Fitting a minibinder to a surface-adhesin protein E-like domain

A site that mixes oily and charged groups poses a problem of balance: a binder must cover the nonpolar surface without stranding polar atoms away from water. The target here, a surface-adhesin protein E-like domain-containing protein from a Betaproteobacteria bacterium, offered such a site, with aromatic and aliphatic side chains on its strands and prolines and charged residues in its loops.

Target sequence: MRRLLVAILFSAAVPASAGQWSAFDKGPNYEIYINLQSIRPLGDAKVRFQTVTNYESVMRYERLWYRSMTLTRVIDCKRQQFRIESASIYSKFFAEGQYLLNPQFPYDPKIIPVNSAVERLAGLLCSQYSPSEKKKTQT

Starting minibinder, 64 residues: MTLEELKARLVFLLTAFFDNPEKYRRAVSKLSEEEVEEMIRMVKSGRKEDVEKVRELIEEALRR

The predicted pose of the binder on its target:
């Protein structure tokens, strides 16, 4: 009769911030983290995933000031394109603090820019969903 | 909408699609209102030609 106590301790001991976000990329005045548990293959060489970006300098959108942004994106590994499904901005790092706004985006796919964080994300994610080499019949 | 608000919107869009807010903040600071409005339109369109043009215009603005 010990499983209930273990479950409670496990829940209390897991810091949500550490388990959700894995550091992926860092640039001037920003750092990008990926939620590895959000990665979902959609079929047809497409992968959905979520990131949070923390901004070292306070960012502005209209009259709002934010420190982090989450992006849910879909990468098309075959066409080398991506689209943004949703974005959200927050007053603190790691999508914490006050949820401020989910701006509207055109959801049409865009080319993946050369030398970008999304190019590096695509490299990682697309390699995971690359088809296995075709089985060959050897003689 | 003020020019500063338009610039902040363009920086937001460029950052959401292409990351690197410091680069876009610097480039956008050098744009006229007409250039900002046109670039917002191009970023929103999603056409390949428009995305390529946006990238060219950003690099040109950084050279000013």
């Amino acid at each position: 009769m010990r499983r209930l106590l273990v479950a409670i301790l496990f829940s209390a001991a897991v810091p949500a911030s550490a388990g959700q976000w894995s550091a992926f990329d860092k640039g001037p005045n920003y750092e990008i983290y990926i939620n590895l548990q959000s990665i979902r293959p959609l079929g047809d060489a497409k992968v959905r995933f979520q990131t949070v970006t923390n901004y070292e300098s306070v960012m502005r959108y209209e009259r709002l000031w934010y420190r982090s942004m989450t992006l849910t994106r879909v990468i098309d590994c075959k066409r080398q394109q991506f689209r943004i499904e949703s974005a959200s901005i927050y007053s603190k790092f790691f999508a914490e603090g006050q949820y401020l706004l989910n701006p509207q985006f055109p959801y049409d796919p865009k080319i993946i820019p050369v030398n970008s964080a999304v190019e590096r994300l695509a490299g990682l994610l697309c390699s995971q969903y690359s088809p296995s080499e075709k089985k060959k019949t050897q003689t | 909408m003020t020019l500063e608000e338009l610039k902040a919107r363009l920086v937001f869009l460029l950052t959401a699609f292409f990351d690197n807010p410091e680069k876009y903040r610097r480039a956008v600071s050098k744009l006229s209102e007409e250039e900002v409005e046109e670039m917002i339109r191009m970023v929103k369109s999603g056409r390949k030609e428009d995305v390529e043009k946006v990238r060219e215009l950003i690099e040109e603005a950084l050279r000013r």

All structures were computed, and every verdict on binding came from a prediction about the interface, not a measurement. Each variant was made from, and compared with, the best design so far, called the parent sequence.

1. Changing binder valine 43 to leucine was predicted to impair binding. In helix 3, the backbone of Val43 had formed a hydrogen bond to target Lys110, whereas Leu43 made no lasting contact. Elsewhere, binder Phe12 gained target Ile89 and binder Asn20 lost target Tyr30. The longer side chain may have shifted the backbone away from its partner.

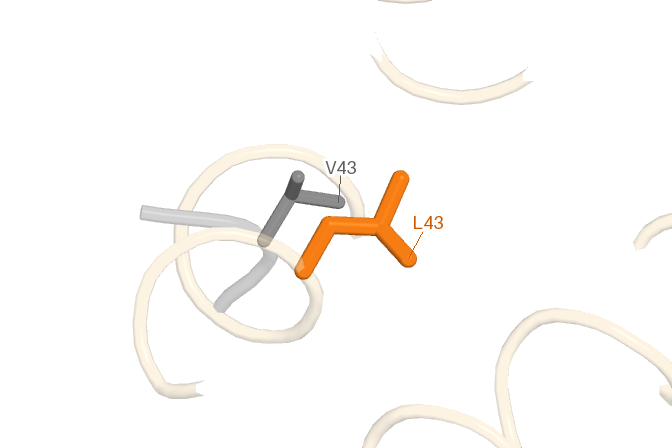
Binder valine 43 (gray) to leucine (orange), with no target residue, blue in other close-ups, near enough to be drawn. Throughout, dashed lines are the polar contacts of just the one model drawn; a bond that most other predictions lack is treated as absent in the text.

2. The substitution of threonine 15 to tyrosine, in binder helix 1, scored far below the parent sequence. Thr15 had rested against target Tyr55. The variant could not be placed reliably on the target, so its contacts were unknown, but a rigid ring may have been too large for the space.

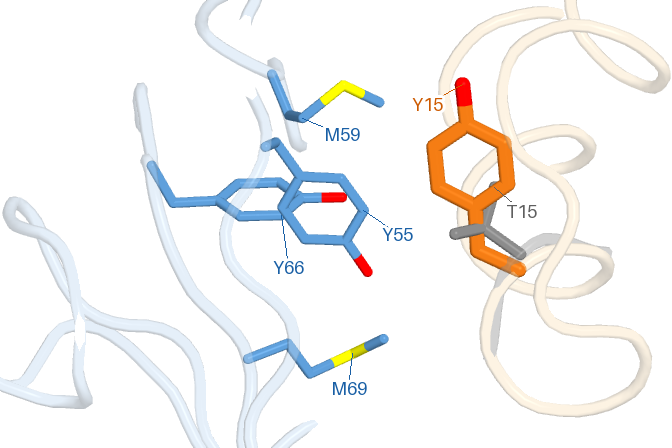
Binder threonine 15 to tyrosine, with target Tyr55, Met59, Tyr66 and Met69.

3. Phenylalanine 18 to leucine, in a binder loop, and arginine 55 to aspartate, in helix 4, were together disfavored by the calculation. Leu18 still touched target Pro113, but Asp55 lost the arginine's hydrogen bond to the backbone of target Val114, and binder Asn20 left target Tyr30. Aspartate cannot donate such a bond and leucine offers less surface than phenylalanine, so either could have been responsible.

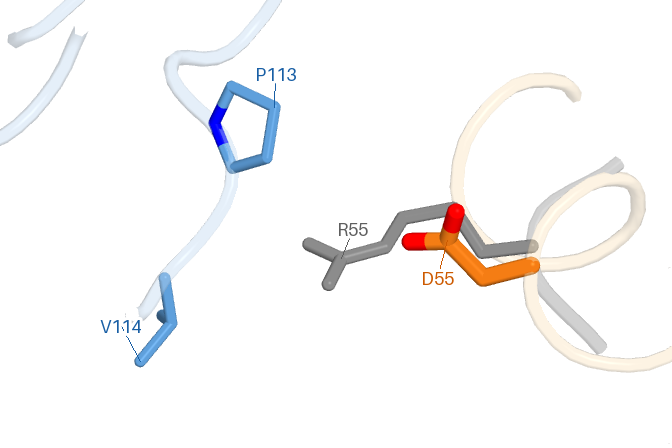
Binder arginine 55 to aspartate, with target Pro113 and Val114.

4. With glutamate 52 changed to methionine in helix 4, the design was predicted to bind worse. Neither side chain held a stable contact with the target, while binder Asp19 gained packing and a hydrogen bond at target Ala117. The contacts did not explain the result.

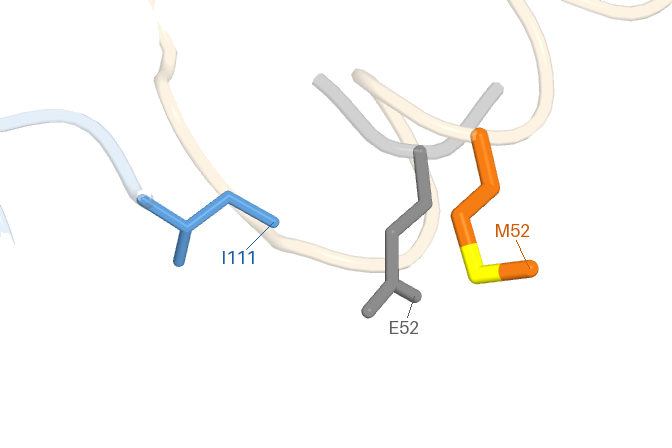
Binder glutamate 52 to methionine, with target Ile111.

5. Combining leucine 13 to phenylalanine, in helix 1, with arginine 55 to alanine was expected to hurt. Binder Phe13 kept target Phe105 and also reached Pro106, but Ala55 gave up the hydrogen bond to target Val114. Added packing elsewhere, on target Ile89 and Ala117, evidently did not compensate. The cost could not be assigned to either substitution alone.

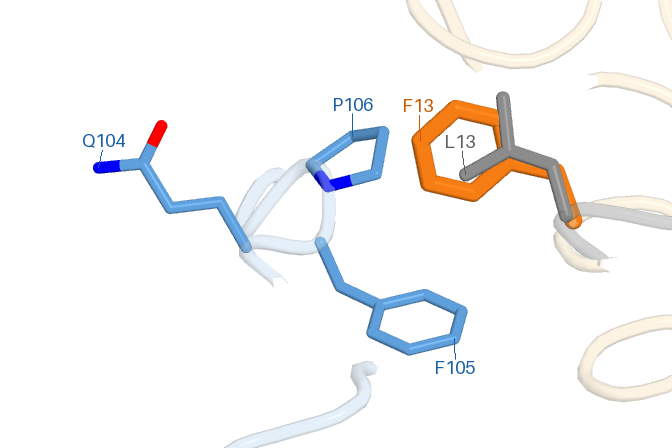
Binder leucine 13 to phenylalanine, with target Gln104, Phe105 and Pro106.

6. Changing threonine 15 to leucine was predicted to improve binding. Like threonine, Leu15 lay against target Tyr55, and a flexible, wholly nonpolar side chain probably suited that ring better. Binder Phe17 gained target Pro113, and binder Asp19 touched target Ala117 and hydrogen-bonded to its backbone, although binder Asn20 left target Tyr30. This variant became the parent sequence.

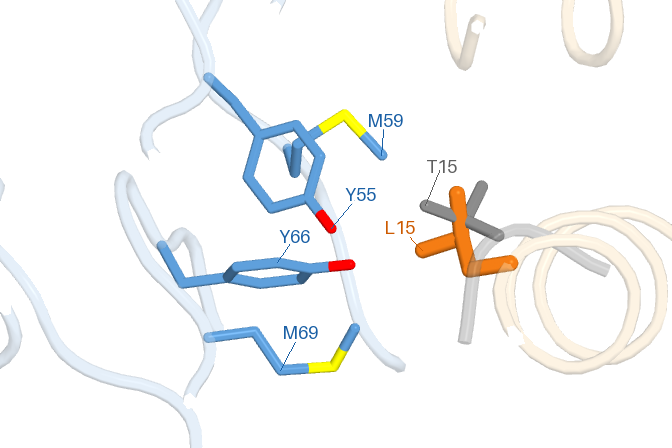
Binder threonine 15 to leucine, with target Tyr55, Met59, Tyr66 and Met69.

7. The loop substitution of aspartate 19 to asparagine was strongly disfavored by the calculation. Asp19 had touched target Tyr30 and Ala117, with a hydrogen bond to the latter's backbone. Asn19 left Ala117, lay against target Tyr30 and Ile32, and bonded to Tyr30 through its own backbone. Since the two side chains are nearly the same size, the negative charge or its hydrogen-bonding pattern probably mattered.

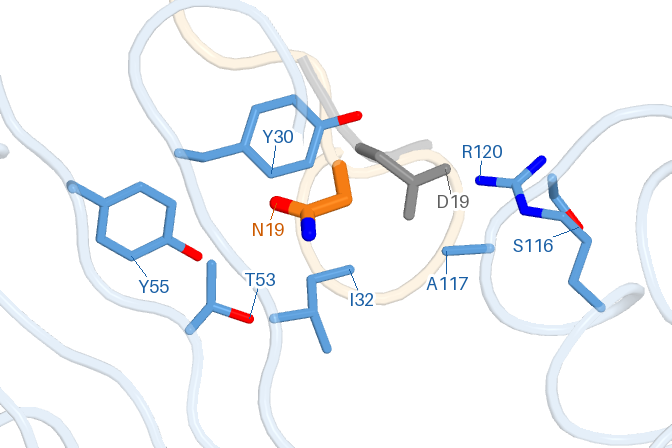
Binder aspartate 19 to asparagine, with target residues including Tyr30, Ile32, Ala117 and Arg120.

8. A variant pairing leucine 13 to tyrosine with glutamate 22 to aspartate scored above the parent sequence. Tyr13 retained the contact with target Phe105. In helix 2, Asp22 added a hydrogen bond to target Asn29, which glutamate had only touched, perhaps because the shorter chain positioned its carboxylate better. Binder Glu5 and Arg9 also gained packing on target Glu62 and Tyr61, respectively. Both substitutions were carried forward, their separate contributions unknown.

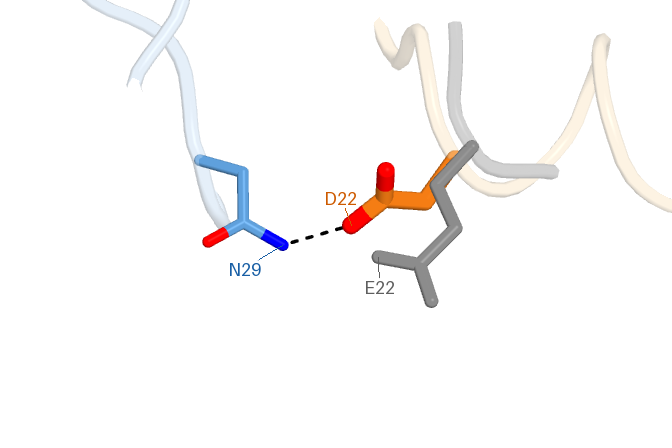
Binder glutamate 22 to aspartate, with target Asn29.

9. Changing phenylalanine 12 to arginine, in helix 1, was predicted to impair binding severely. Phe12 had nestled among target Tyr61, Met69, Ala87, Ile89, Pro103 and Phe105. Arg12 hydrogen-bonded to the backbone of target Gln104 but lost Met69, Ala87 and Ile89, and the salt bridge from binder Glu5 to target Arg63 disappeared. A charged group was probably a poor replacement for a ring in this oily pocket.

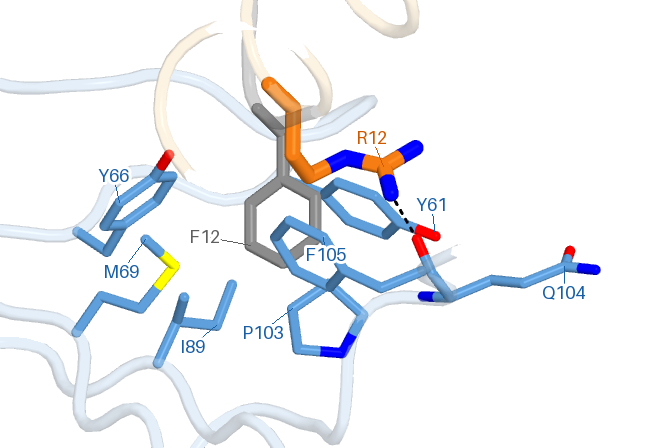
Binder phenylalanine 12 to arginine, with target residues including Tyr61, Met69, Ile89, Gln104 and Phe105.

10. The calculation favored arginine 55 to valine. Binder Val55 lost the hydrogen bond to target Val114 and only grazed Pro113. However, binder Ala16 gained packing on target Leu71 and a backbone hydrogen bond to target Arg73, and the backbone of target Ala117 now bonded to binder Phe17 instead of Asp19. The benefit may therefore have been indirect, through better seating of helix 1. Val55 entered the parent sequence.

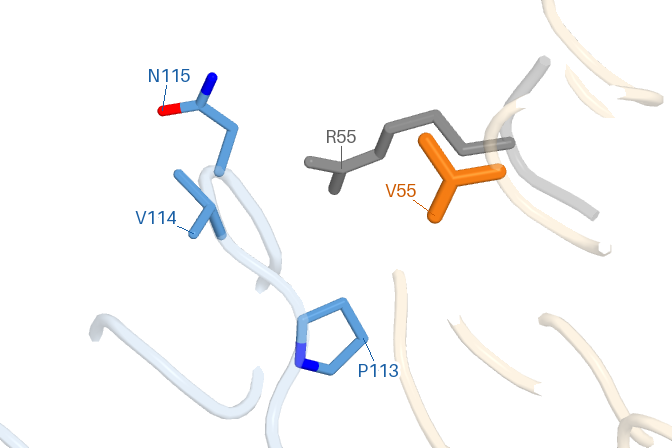
Binder arginine 55 to valine, with target Pro113, Val114 and Asn115.

11. With phenylalanine 18 changed to tyrosine, the design was predicted to bind much worse. Phe18 had covered target Pro113 and Ser116, but Tyr18 kept only Pro113. Binder Ala16 lost target Leu71 and Arg73, and binder Phe12 lost target Ile89, although binder Asp19 gained contacts. Accommodating the added hydroxyl may have displaced the loop and adjoining helix.

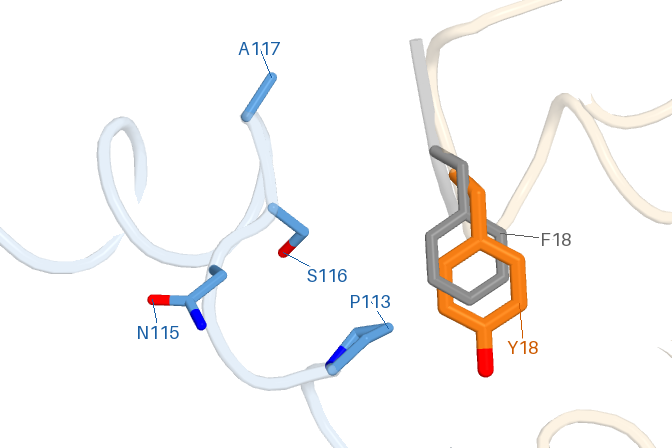
Binder phenylalanine 18 to tyrosine, with target Pro113, Asn115, Ser116 and Ala117.

12. Lysine 48 to histidine, in helix 4, scored far below the parent sequence. Both side chains lay against target Ile111, but binder Ala16 lost target Leu71 and Arg73, and binder Phe17 lost its backbone bond to target Ala117. A short, rigid ring may have met Ile111 only by shifting the rest of the binder.

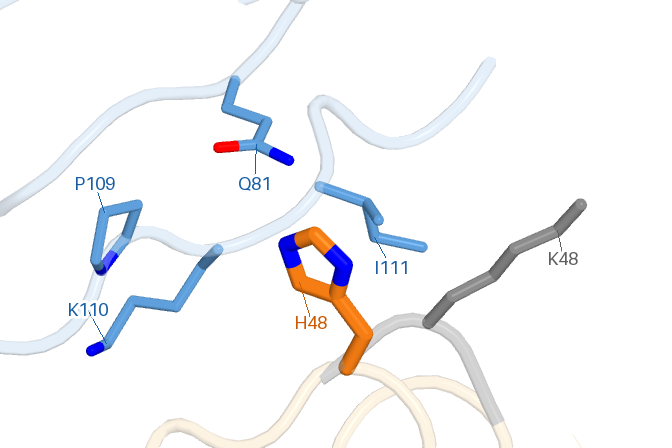
Binder lysine 48 to histidine, with target Gln81, Pro109, Lys110 and Ile111.

13. Lysine 48 to tryptophan together with valine 51 to isoleucine, both in helix 4, was expected to hurt greatly. Trp48 kept target Ile111, whereas Ile51 exchanged packing on target Pro113 for a glancing contact with Lys110. Binder Ala16 and Phe17 lost the same contacts as in the preceding variant. Added bulk was a plausible cause, though neither substitution was tested alone.

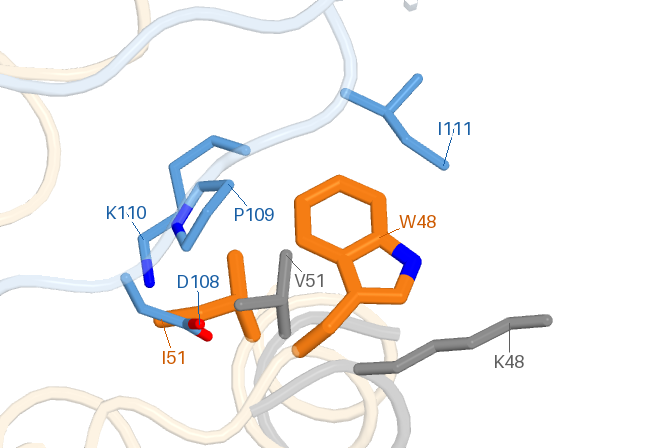
Binder lysine 48 to tryptophan and valine 51 to isoleucine, with the old binder laid onto the new pose beside target Asp108, Pro109, Lys110 and Ile111.

14. Serine 45 to asparagine, in helix 3, scored about level with the parent sequence. Each side chain merely brushed target Pro109 and Lys110, so exchanging one small polar group for another at the rim probably mattered little. Ser45 was retained.

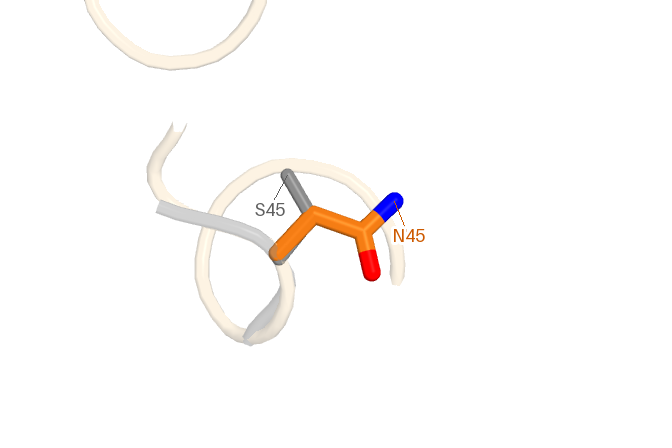
Binder serine 45 to asparagine, with no target residue near enough to be drawn.

15. The loop substitutions asparagine 20 to methionine and glycine 46 to phenylalanine were jointly predicted to impair binding severely. Binder residue 20 still only skimmed target Tyr30. Gly46 had shared a backbone hydrogen bond with target Ile111, whereas Phe46 leaned on target Lys110, and binder Phe17 lost its backbone bonds to target Ala117 and Val118. Glycine may have allowed a turn that phenylalanine could not adopt, although a cost from Met20 was not excluded.

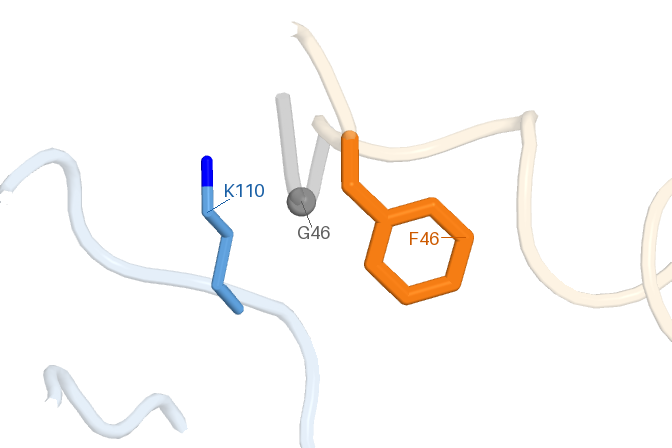
Binder glycine 46 to phenylalanine, with target Lys110.

16. The calculation strongly disfavored phenylalanine 17 to tyrosine combined with asparagine 20 to leucine. At the end of helix 1, Tyr17 kept target Phe82, Lys110 and Pro113 and gained a hydrogen bond to the backbone of Ile111, but lost the backbone bonds to target Ala117 and Val118. Leu20, like asparagine, scarcely reached target Tyr30. Satisfying the new hydroxyl may have pulled the helix out of register, though its effect was not isolated.

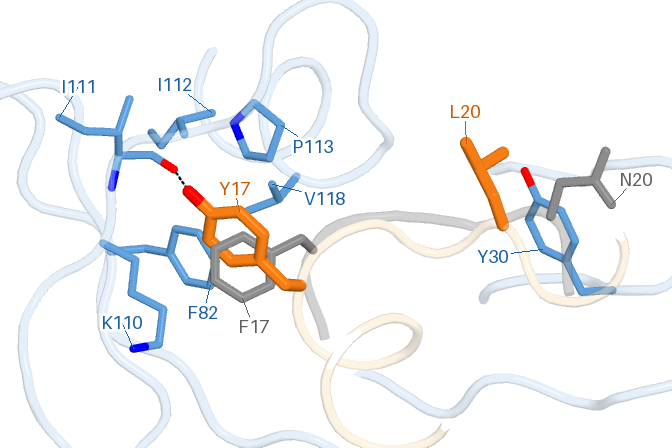
Binder phenylalanine 17 to tyrosine and asparagine 20 to leucine, with target residues including Tyr30, Phe82, Ile111, Pro113 and Val118.

17. Changing lysine 48 to glutamine was expected to hurt. Gln48 still rested on target Ile111, but binder Phe17 lost its backbone bond to target Ala117. The penalty was smaller than with histidine, suggesting that a flexible chain was easier to accommodate, while lysine's length or charge still counted.

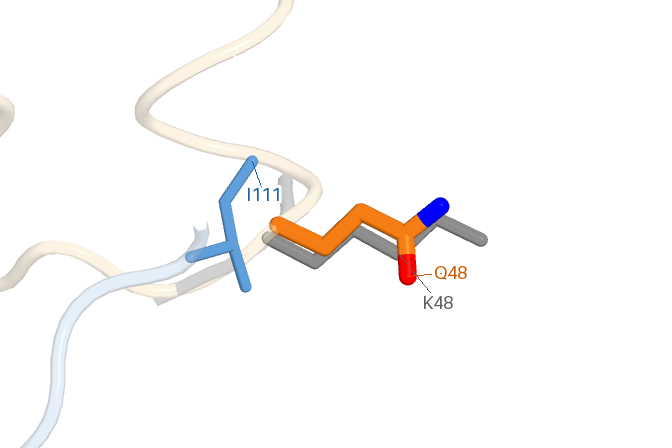
Binder lysine 48 to glutamine, with target Ile111.

18. Phenylalanine 12 to arginine, now in a parent sequence containing Val55, gave a design predicted to bind worse. Arg12 again bonded to the backbone of target Gln104, but kept only Tyr61 and Phe105 from the pocket. Binder Arg9 also lost its salt bridge to target Glu62. New contacts elsewhere apparently did not make up for the missing ring.

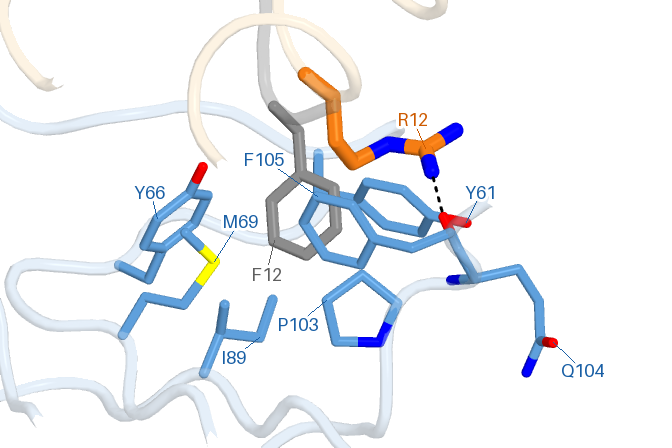
Binder phenylalanine 12 to arginine, with target residues including Tyr61, Met69, Pro103, Gln104 and Phe105.

19. A variant with leucine 15 changed to phenylalanine and phenylalanine 17 to leucine scored far below the parent sequence. Leu15 had met target Tyr55, and Phe17 had packed among target Phe82, Lys110 and Pro113, but the new complex could not be modelled with confidence. This echoed the earlier tyrosine at position 15, although removing the ring at 17 could also have been responsible.

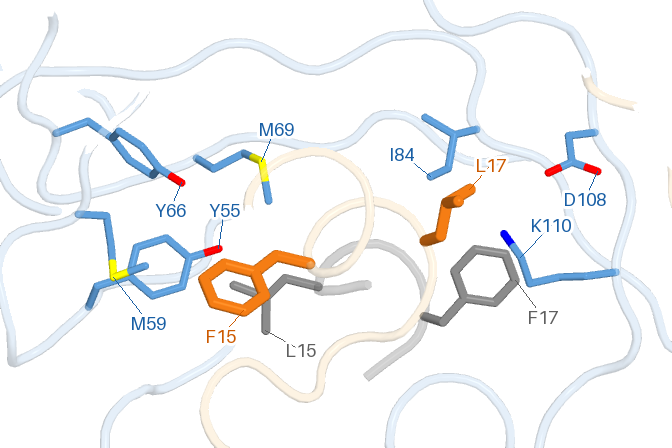
Binder leucine 15 to phenylalanine and phenylalanine 17 to leucine, with target residues including Tyr55, Met59, Ile84 and Lys110.

The best design was variant 10, which carried threonine 15 to leucine, leucine 13 to tyrosine, glutamate 22 to aspartate and arginine 55 to valine. It was predicted to bind far better than the starting design, with a confidently modelled interface.

Final sequence: MTLEELKARLVFYLLAFFDNPDKYRRAVSKLSEEEVEEMIRMVKSGRKEDVEKVVELIEEALRR

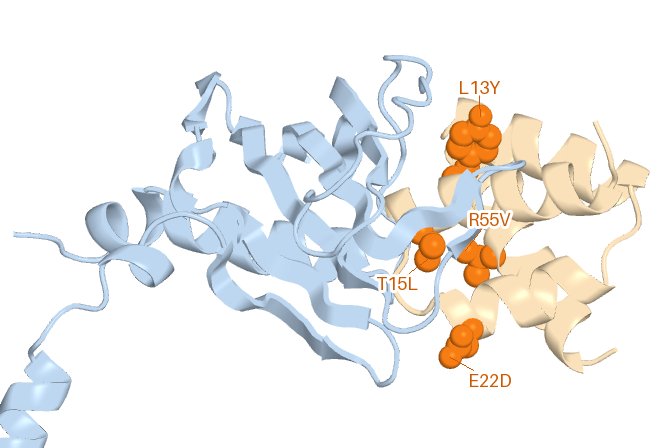
The final complex, with the target pale blue, the binder pale orange and the side chains that differ from the start as orange spheres.

The predictions favored a nonpolar core built on binder helix 1 and the following loop. Phe12 filled the pocket around target Met69, Ile89 and Phe105, with binder Tyr13 also on Phe105. Position 15 did best with leucine against target Tyr55, small Ala16 sat by target Leu71 and Arg73, and Phe17 and Phe18 both covered target Pro113.

Around that core, the favored design kept backbone hydrogen bonds from binder Phe17 to target Ala117 and Val118, and from binder Gly46 to target Ile111. Position 19 preferred aspartate, which formed a salt bridge with target Arg120 despite lying near target Asp25. Binder Glu5, Arg9 and Asp22 found polar partners in target Arg63, Glu62 and Asn29, respectively. In helix 4, the predictions preferred lysine at 48 and valine at 55.

On the binder, the calculations argued against arginine at 12, tyrosine at 15 or 18, a neutral amide at 19, leucine at 43, histidine or glutamine at 48 and methionine at 52. Replacing Phe17 or Gly46 was also disfavored, though only in paired substitutions. An added contact was often insufficient: the predictions generally favored side chains that fitted locally while leaving the core packing and backbone hydrogen bonds in place.